The site on this AlpA family phage regulatory protein poses a mixed chemical problem. Lysines and arginines share a small surface with an aspartate, hydroxyl groups, a few hydrophobic side chains and a glycine-rich strand, so a binder has to deal with charge, hydrogen bonding and shape together. The binder here is a 118-residue nanobody, numbered sequentially rather than by an antibody scheme.

Target: MTQQTPITETAVLSDILNELRLQNSQRSDLWDSGDIAHFFKMSKSHVYGRILCKKDFPRPVVIPTTETGGAKRWYAKEVKDWVKKFRKVA

Starting nanobody: QVQLVESGGGLVQPGGSLRLSCAASGFTFSKLDMNWYRQVPGQGLEWVTSINIDGRTNYADSVKGRFTVSRDNPKSTVSLQMNSLKPEDTGVYYCMAEDIYYDDWVHWGQGTQVTVSS

Predicted complex (target, then binder):
């Protein structure tokens, strides 16, 4: 008798975990480029080519990952505050 | 092996000039954005300037008009010309390379000391 429960449960759990990660990413203090892309509803390629290159876009922090290497992250609040600049009020 | 080596630091009087250089090896230099950061005593690590793969530059407000960044892709170098130096510019200056499409690819040099003092 072959047990099929792990495969089915894995697929459902994977979907739930992915949704929780997306929700947690939207609430976290630090974002990666995927989180920014999700926030703007754009592809990562679009975000890199059109958003991150802007002179006034918030600069990332760099988290050390090795002695001389690192990973870029953005404070979510700074990205959200940058967007507020484009809101027009009559 | 990826390496970034800064040079050109030293002691200079206020109002003086220095030119820093960063030699890069172990990766395709023309595909990377290059940056200068500094560790200023009492202020932590501070971004100074960037030069992207297209040669576009950006500067922190505190250095605009005084500092000029440039890159030489055939020689795999980035340079920082620092004019009208102030005591506040004292610190360790680090070269940093980043890939604009991969968040997790950032590399630092070991730094060069700049001291601006009478």

At the start, CDR3 supplies most of the interface. Outside it, framework residue Trp47 rests on target Arg59, framework Trp108 meets target Val62 and Thr68, and Asn58 in CDR2 touches target Lys55. All structures and outcomes here are computed predictions about the interface, not measurements. Each mutant is made from and compared with the best design so far, which I call the template.

## Mutant 1: position 102

Carrying tyrosine 102 to glutamate, the modeled complex appears about as stable as the template. This CDR3 residue only grazes target Tyr48 and Lys72, before and after, and the new carboxylate forms no salt bridge with the lysine. The starting design remains the template.

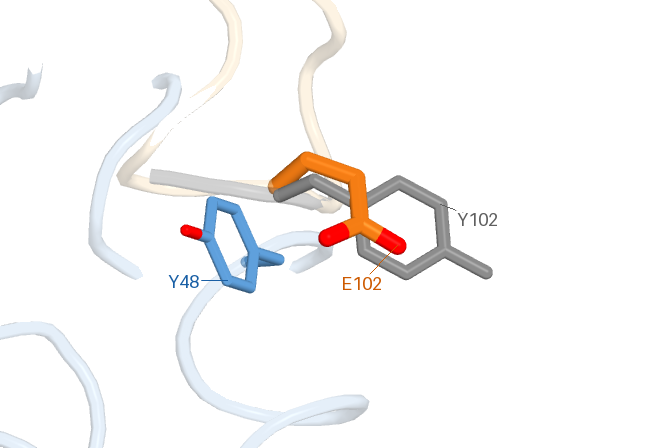
Tyrosine 102 to glutamate beside target Tyr48, with the old side chain gray, the new one orange and the target residue blue. Here and below, any dashes link polar atoms that lie close in one sampled model; the description keeps to bonds found in a majority of the models.

## Mutant 2: positions 104, 105 and 106

Changing aspartate 104 to alanine, tryptophan 105 to histidine and valine 106 to leucine is predicted to compromise binding severely. In the template, Asp104 forms a salt bridge with target Arg73, Trp105 brushes target Gly70, and Val106 sits against target Val62, Gly70 and Lys72. The mutant cannot be placed reliably and is dropped. Losing the charge pair or crowding the strand with leucine could be responsible, but the three mutations cannot be separated.

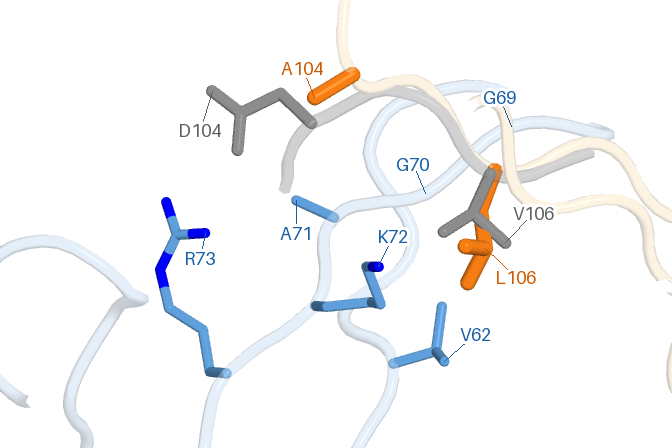
Valine 106 to leucine and aspartate 104 to alanine, laid onto the template's pose near target Val62, Gly70 and Arg73.

## Mutant 3: positions 98 and 106

Modeled here are glutamate 98 to tryptophan and valine 106 to tryptophan, which appear to impair binding greatly. Both original residues lie against target Lys72, and Glu98 also pairs with its charge. No dependable pose emerges, so the template stays. Plausibly, two indoles are too bulky for this spot, and neither can replace the salt bridge.

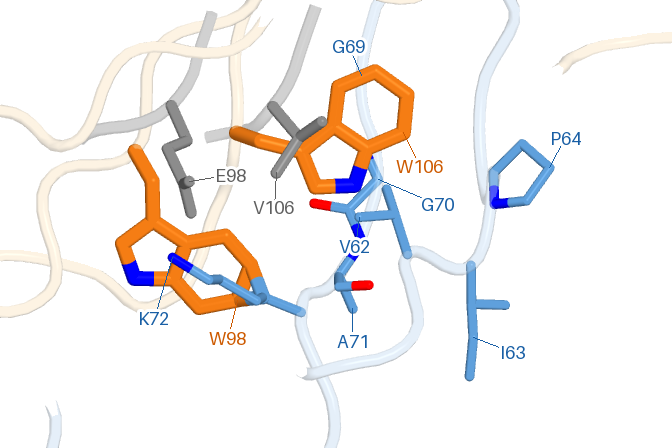
Valine 106 and glutamate 98, each to tryptophan, with target Val62, Gly70 and Lys72.

## Mutant 4: positions 58, 98 and 103

With asparagine 58 to tryptophan, glutamate 98 to phenylalanine and aspartate 103 to threonine, the predicted complex is far less stable than the template. All three made polar contacts: Asn58 with the backbone of target Lys55, Glu98 with target Lys72, and Asp103 with target Ser33 and Tyr48. Disturbing them together may be why the mutant finds no convincing pose. It is set aside.

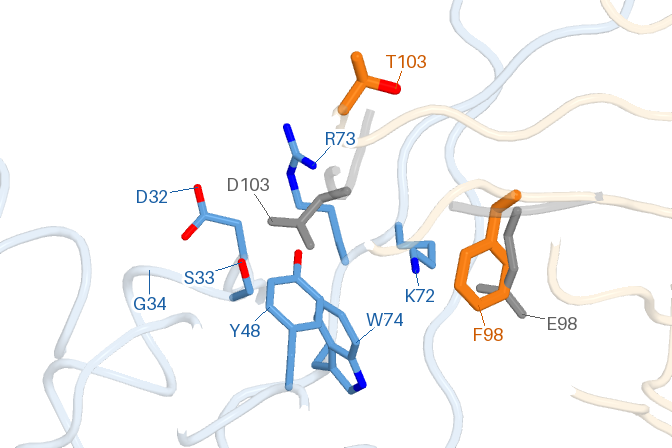
Aspartate 103 to threonine and glutamate 98 to phenylalanine, overlaid on the template's pose by target Ser33, Tyr48 and Lys72.

## Mutant 5: position 102

In the calculation, tyrosine 102 to aspartate appears to boost binding, and this mutant becomes the template. Like tyrosine, aspartate only skims target Tyr48 and Lys72, so the contacts do not explain the gain. Charge alone is an unlikely answer, since glutamate made no difference here. The shorter side chain may favor a useful loop shape.

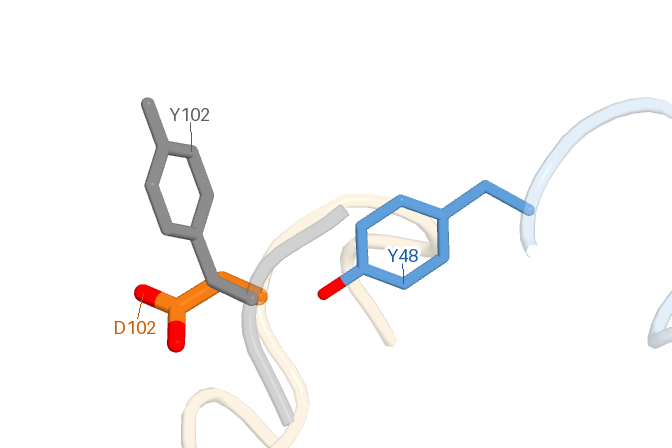
Tyrosine 102 to aspartate next to target Tyr48.

## Mutant 6: positions 98, 101 and 103

This model combines glutamate 98 to aspartate, tyrosine 101 to phenylalanine and aspartate 103 to glutamate, and the set appears to impair binding. Yet Asp98 keeps the salt bridge to target Lys72, and Phe101 keeps both its packing and its backbone hydrogen bond with target Tyr48. Glu103 retains the old hydrogen bonds and adds packing against target Asp32, Lys72 and Trp74. Nothing in these contacts accounts for the loss, and the template is unchanged.

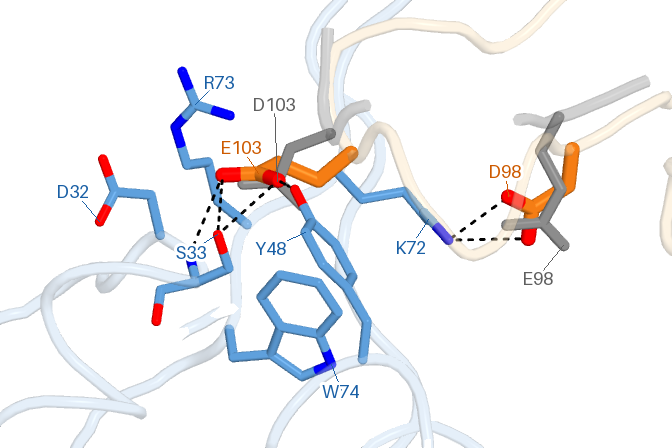
Aspartate 103 to glutamate and glutamate 98 to aspartate, with target Asp32, Ser33, Tyr48, Lys72 and Trp74.

## Mutant 7: positions 98, 100 and 104

Carrying glutamate 98 to aspartate, isoleucine 100 to proline and aspartate 104 to asparagine, the computed complex appears more stable than the template, so all three go forward. Asp98 still pairs with target Lys72, while position 100 stays at the fringe of target Tyr48 and Lys72. Asn104 hydrogen bonds to target Arg73, giving up the salt bridge and the packing on target Ala71.

Elsewhere, binder Val106 now reaches that alanine, and binder Asn58 regains a hydrogen bond to the backbone of target Lys55. Proline restricts the backbone and might steady CDR3, but no single mutation can take the credit.

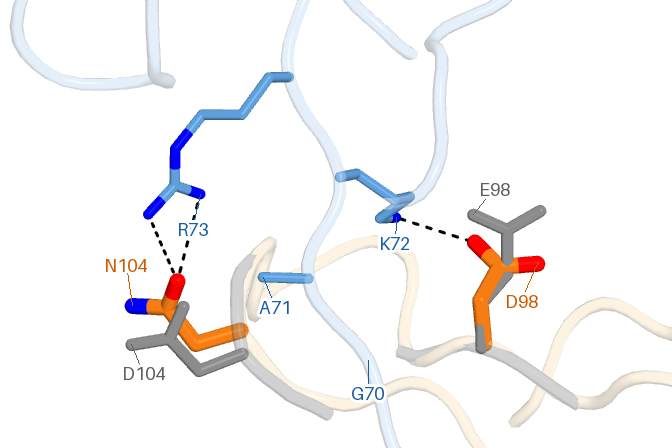
Aspartate 104 to asparagine and glutamate 98 to aspartate near target Ala71, Lys72 and Arg73, with the old binder laid onto the new pose.

## Mutant 8: positions 99, 100 and 106

Together, aspartate 99 to asparagine, proline 100 to threonine and valine 106 to isoleucine are predicted to compromise binding. Position 99 loses its backbone hydrogen bond to target Lys72, and binder Asn58 loses its bond to target Lys55. Thr100 remains peripheral, and Ile106 reproduces the contacts of valine. A subtle change in how the loop sits could be the cause. The set is not kept.

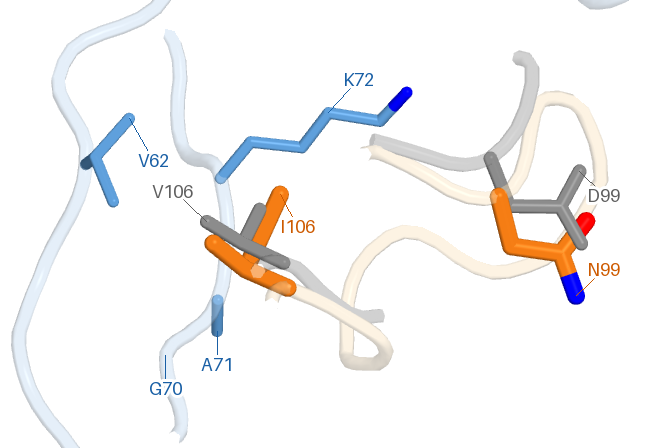
Valine 106 to isoleucine and aspartate 99 to asparagine, with target Val62, Gly70, Ala71 and Lys72.

## Mutant 9: position 96

The mutation modeled here is methionine 96 to isoleucine, and it appears to leave binding essentially unaffected. Methionine, at the base of CDR3, hardly reaches target Val62, and isoleucine makes no lasting contact. Binder Trp108 picks up packing on target Pro64 and Glu67, plus a hydrogen bond to the latter's backbone. These extra contacts bring no net gain, so the template stands.

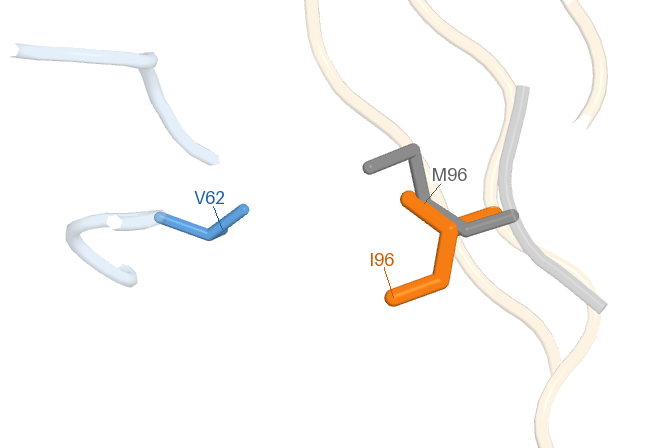
Methionine 96 to isoleucine near target Val62.

## Mutant 10: positions 57, 100 and 101

With threonine 57 to proline, proline 100 to isoleucine and tyrosine 101 to glutamate, the modeled complex appears less stable than the template, which is retained. Positions 57 (in CDR2) and 100 remain marginal contacts. Glu101 still leans on target Tyr48 and adds a backbone hydrogen bond to it, and binder Trp108 again reaches target Pro64 and Glu67. However, binder Asp103 no longer packs against target Trp74, nor binder Val106 against target Ala71. Removing the CDR3 proline or the aromatic ring may loosen the fit.

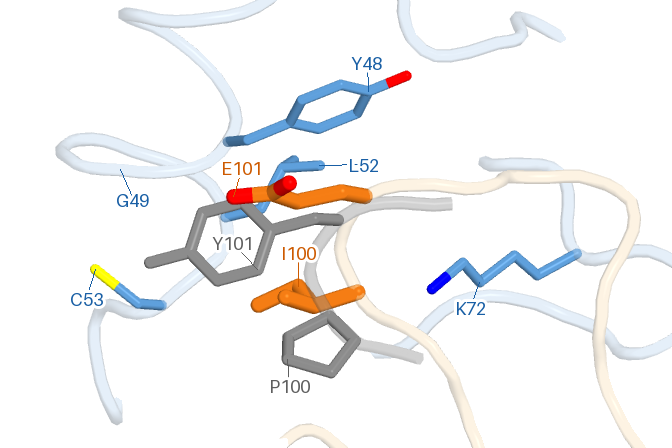
Tyrosine 101 to glutamate and proline 100 to isoleucine, with target Tyr48, Leu52 and Lys72.

## Mutant 11: position 103

By prediction, aspartate 103 to leucine compromises binding badly. Although close to the like charge of target Asp32, the aspartate hydrogen bonds to target Tyr48 and to both the side chain and backbone of target Ser33. Leucine is similarly branched, but its side chain cannot accept hydrogen bonds, and the mutant has no trustworthy pose. It is dropped, but as a lone mutation it suggests that this polar network anchors the loop.

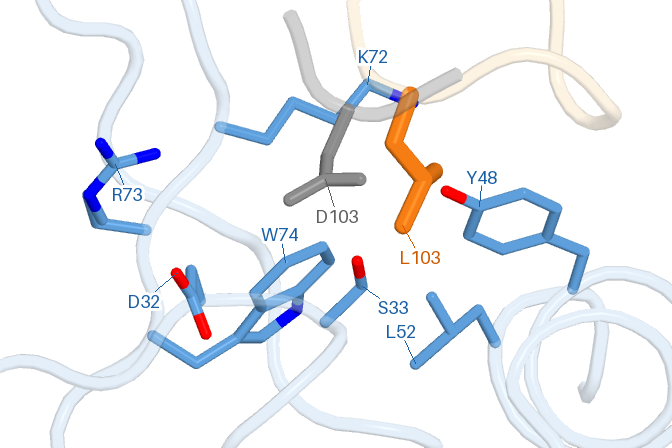
Aspartate 103 to leucine among target Asp32, Ser33, Tyr48 and Trp74.

## Mutant 12: positions 32 and 103

Here the model carries leucine 32 to valine and aspartate 103 to glutamate, which appear to enhance binding, and both enter the template. The binder's residue 32, in CDR1, has no persistent target contact in either form. Glu103 preserves the hydrogen bonds to target Ser33, Tyr48 and Lys72, and extends its packing to target Asp32 and Lys72. Meanwhile, binder Asn58 and Asp99 lose their hydrogen bonds to target Lys55 and Lys72, respectively.

The longer acid is a tempting explanation, but it was also present in mutant 6, which fared worse. Its value may depend on the surrounding loop, and an indirect effect of binder Val32 cannot be excluded.

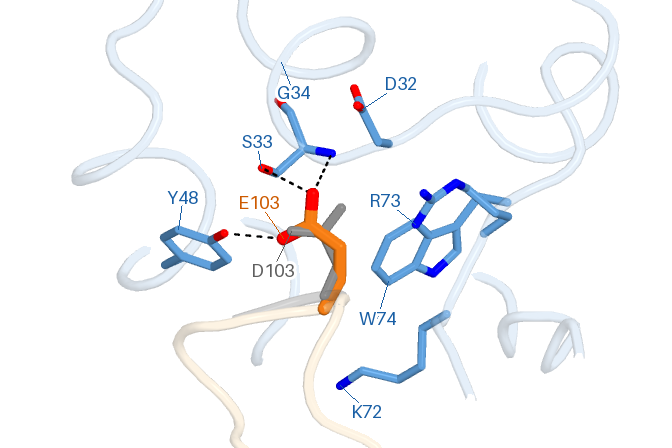
Aspartate 103 to glutamate, with target Asp32, Ser33, Tyr48, Lys72 and Trp74.

## Mutant 13: position 106

Carrying valine 106 to histidine, the predicted complex appears far less stable than the template. Valine nestles against target Val62, Gly70 and Ala71 while its backbone pairs with that of the glycine. Histidine yields no reliable pose and is rejected. A larger, more polar ring probably suits this close nonpolar contact poorly and may hold the two backbones apart.

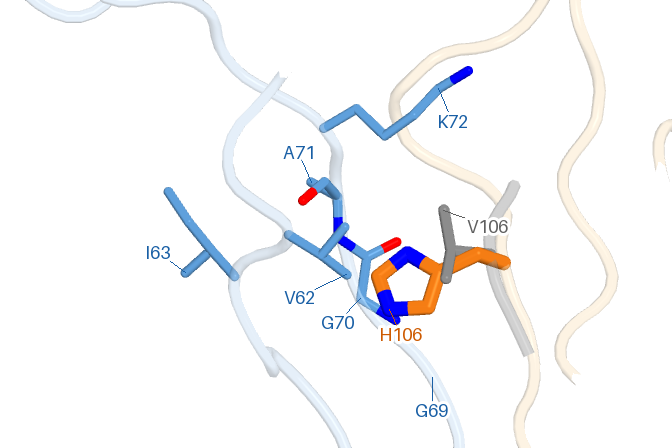
Valine 106 to histidine beside target Val62, Gly70 and Ala71.

## Mutant 14: positions 103 and 105

In the computation, glutamate 103 to arginine with tryptophan 105 to threonine appears to compromise binding heavily. Arg103 loses the hydrogen bond network and merely rests on target Tyr48, while Thr105 grazes target Gly70 as tryptophan did. The nanobody shifts: its Asn104 moves from target Arg73 to target Ser33, its Asp98 and Tyr101 lose their packing, and its Tyr37 meets target Val62. Arginine might seem a natural partner for target Asp32, but it donates hydrogen bonds where the site apparently needs an acceptor. The template stays.

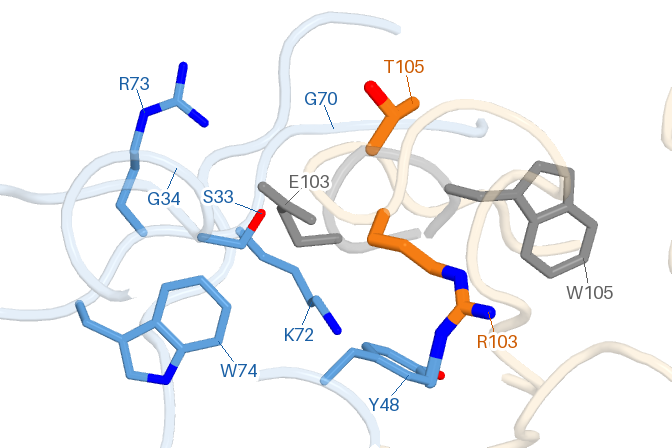
Glutamate 103 to arginine and tryptophan 105 to threonine, with target Ser33, Tyr48, Gly70 and Lys72.

## Mutant 15: positions 98 and 103

Aspartate 98 to tyrosine and glutamate 103 to leucine are modeled together, and they appear to impair binding drastically. The pair removes the carboxylate that bridges to target Lys72 and the one that engages target Ser33 and Tyr48. No credible pose results, and neither mutation is kept. Leucine at 103 was already very damaging alone, so this says little about tyrosine at 98.

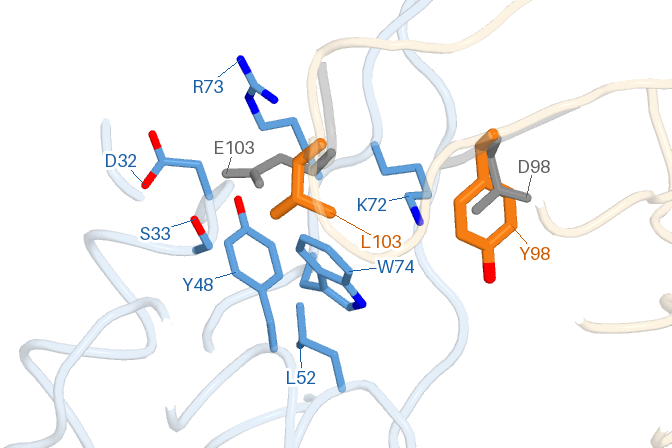
Glutamate 103 to leucine and aspartate 98 to tyrosine, placed on the template's pose by target Ser33, Tyr48 and Lys72.

## Mutant 16: positions 50, 102 and 103

With serine 50 to aspartate, aspartate 102 to isoleucine and glutamate 103 to threonine, the computed complex appears much less stable than the template. Ser50 in CDR2 only brushed target Arg59, as Asp102 did target Tyr48, whereas Glu103 was extensively engaged. The mutant's pose is uncertain, and it is discarded. Threonine may be too short to stand in for the acid at 103, though the beneficial Asp102 is lost too.

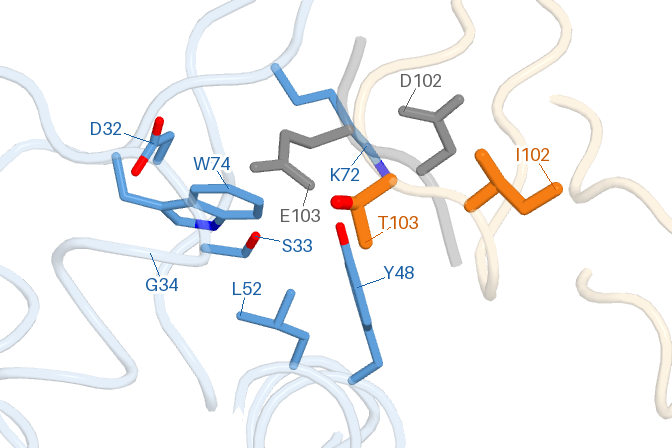
Glutamate 103 to threonine and aspartate 102 to isoleucine, superposed on the template's pose near target Ser33, Tyr48 and Lys72.

## The resulting design

The best design overall is mutant 12, which is predicted to bind far better than the starting nanobody. It differs from the start by Val32, Asp98, Pro100, Asp102, Glu103 and Asn104.

Final nanobody: QVQLVESGGGLVQPGGSLRLSCAASGFTFSKVDMNWYRQVPGQGLEWVTSINIDGRTNYADSVKGRFTVSRDNPKSTVSLQMNSLKPEDTGVYYCMADDPYDENWVHWGQGTQVTVSS

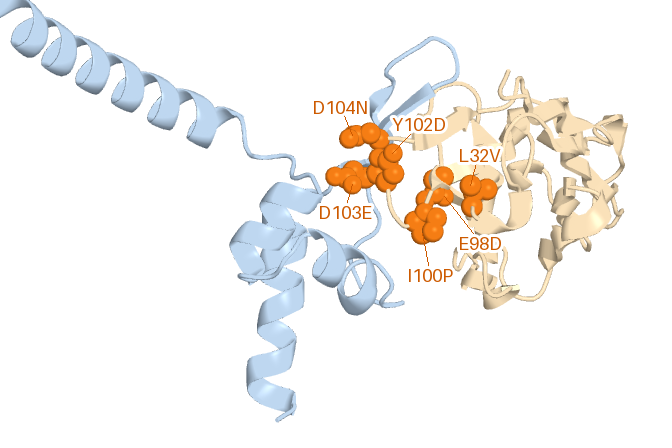
The whole final complex, with the target pale blue, the binder pale orange and side chains that differ from the start as orange spheres.

## What this target wants

The predictions point most clearly to two CDR3 positions, each tested by a lone mutation. At 103 they favor aspartate or glutamate, which hydrogen bond to target Ser33 and Tyr48 despite the nearby target Asp32. At 106 they favor valine, a compact hydrophobe that fits against target Val62 while its backbone pairs with target Gly70.

Around these, the favored designs have an acid at 98 for target Lys72, tyrosine at 101 against target Tyr48, and asparagine or aspartate at 104 for target Arg73, although that evidence comes from combined mutations. The binder's Trp47 and Trp108 add packing and were never varied. Peripheral positions count as well: aspartate at 102 helps by itself, and proline at 100 may contribute.

The models argue against leucine at 103 and histidine at 106 and, less directly, against threonine or arginine at 103, aromatics at 98 and other large residues at 106. They favor preserving the polar network and the close fit on the target strand over simply adding contacts.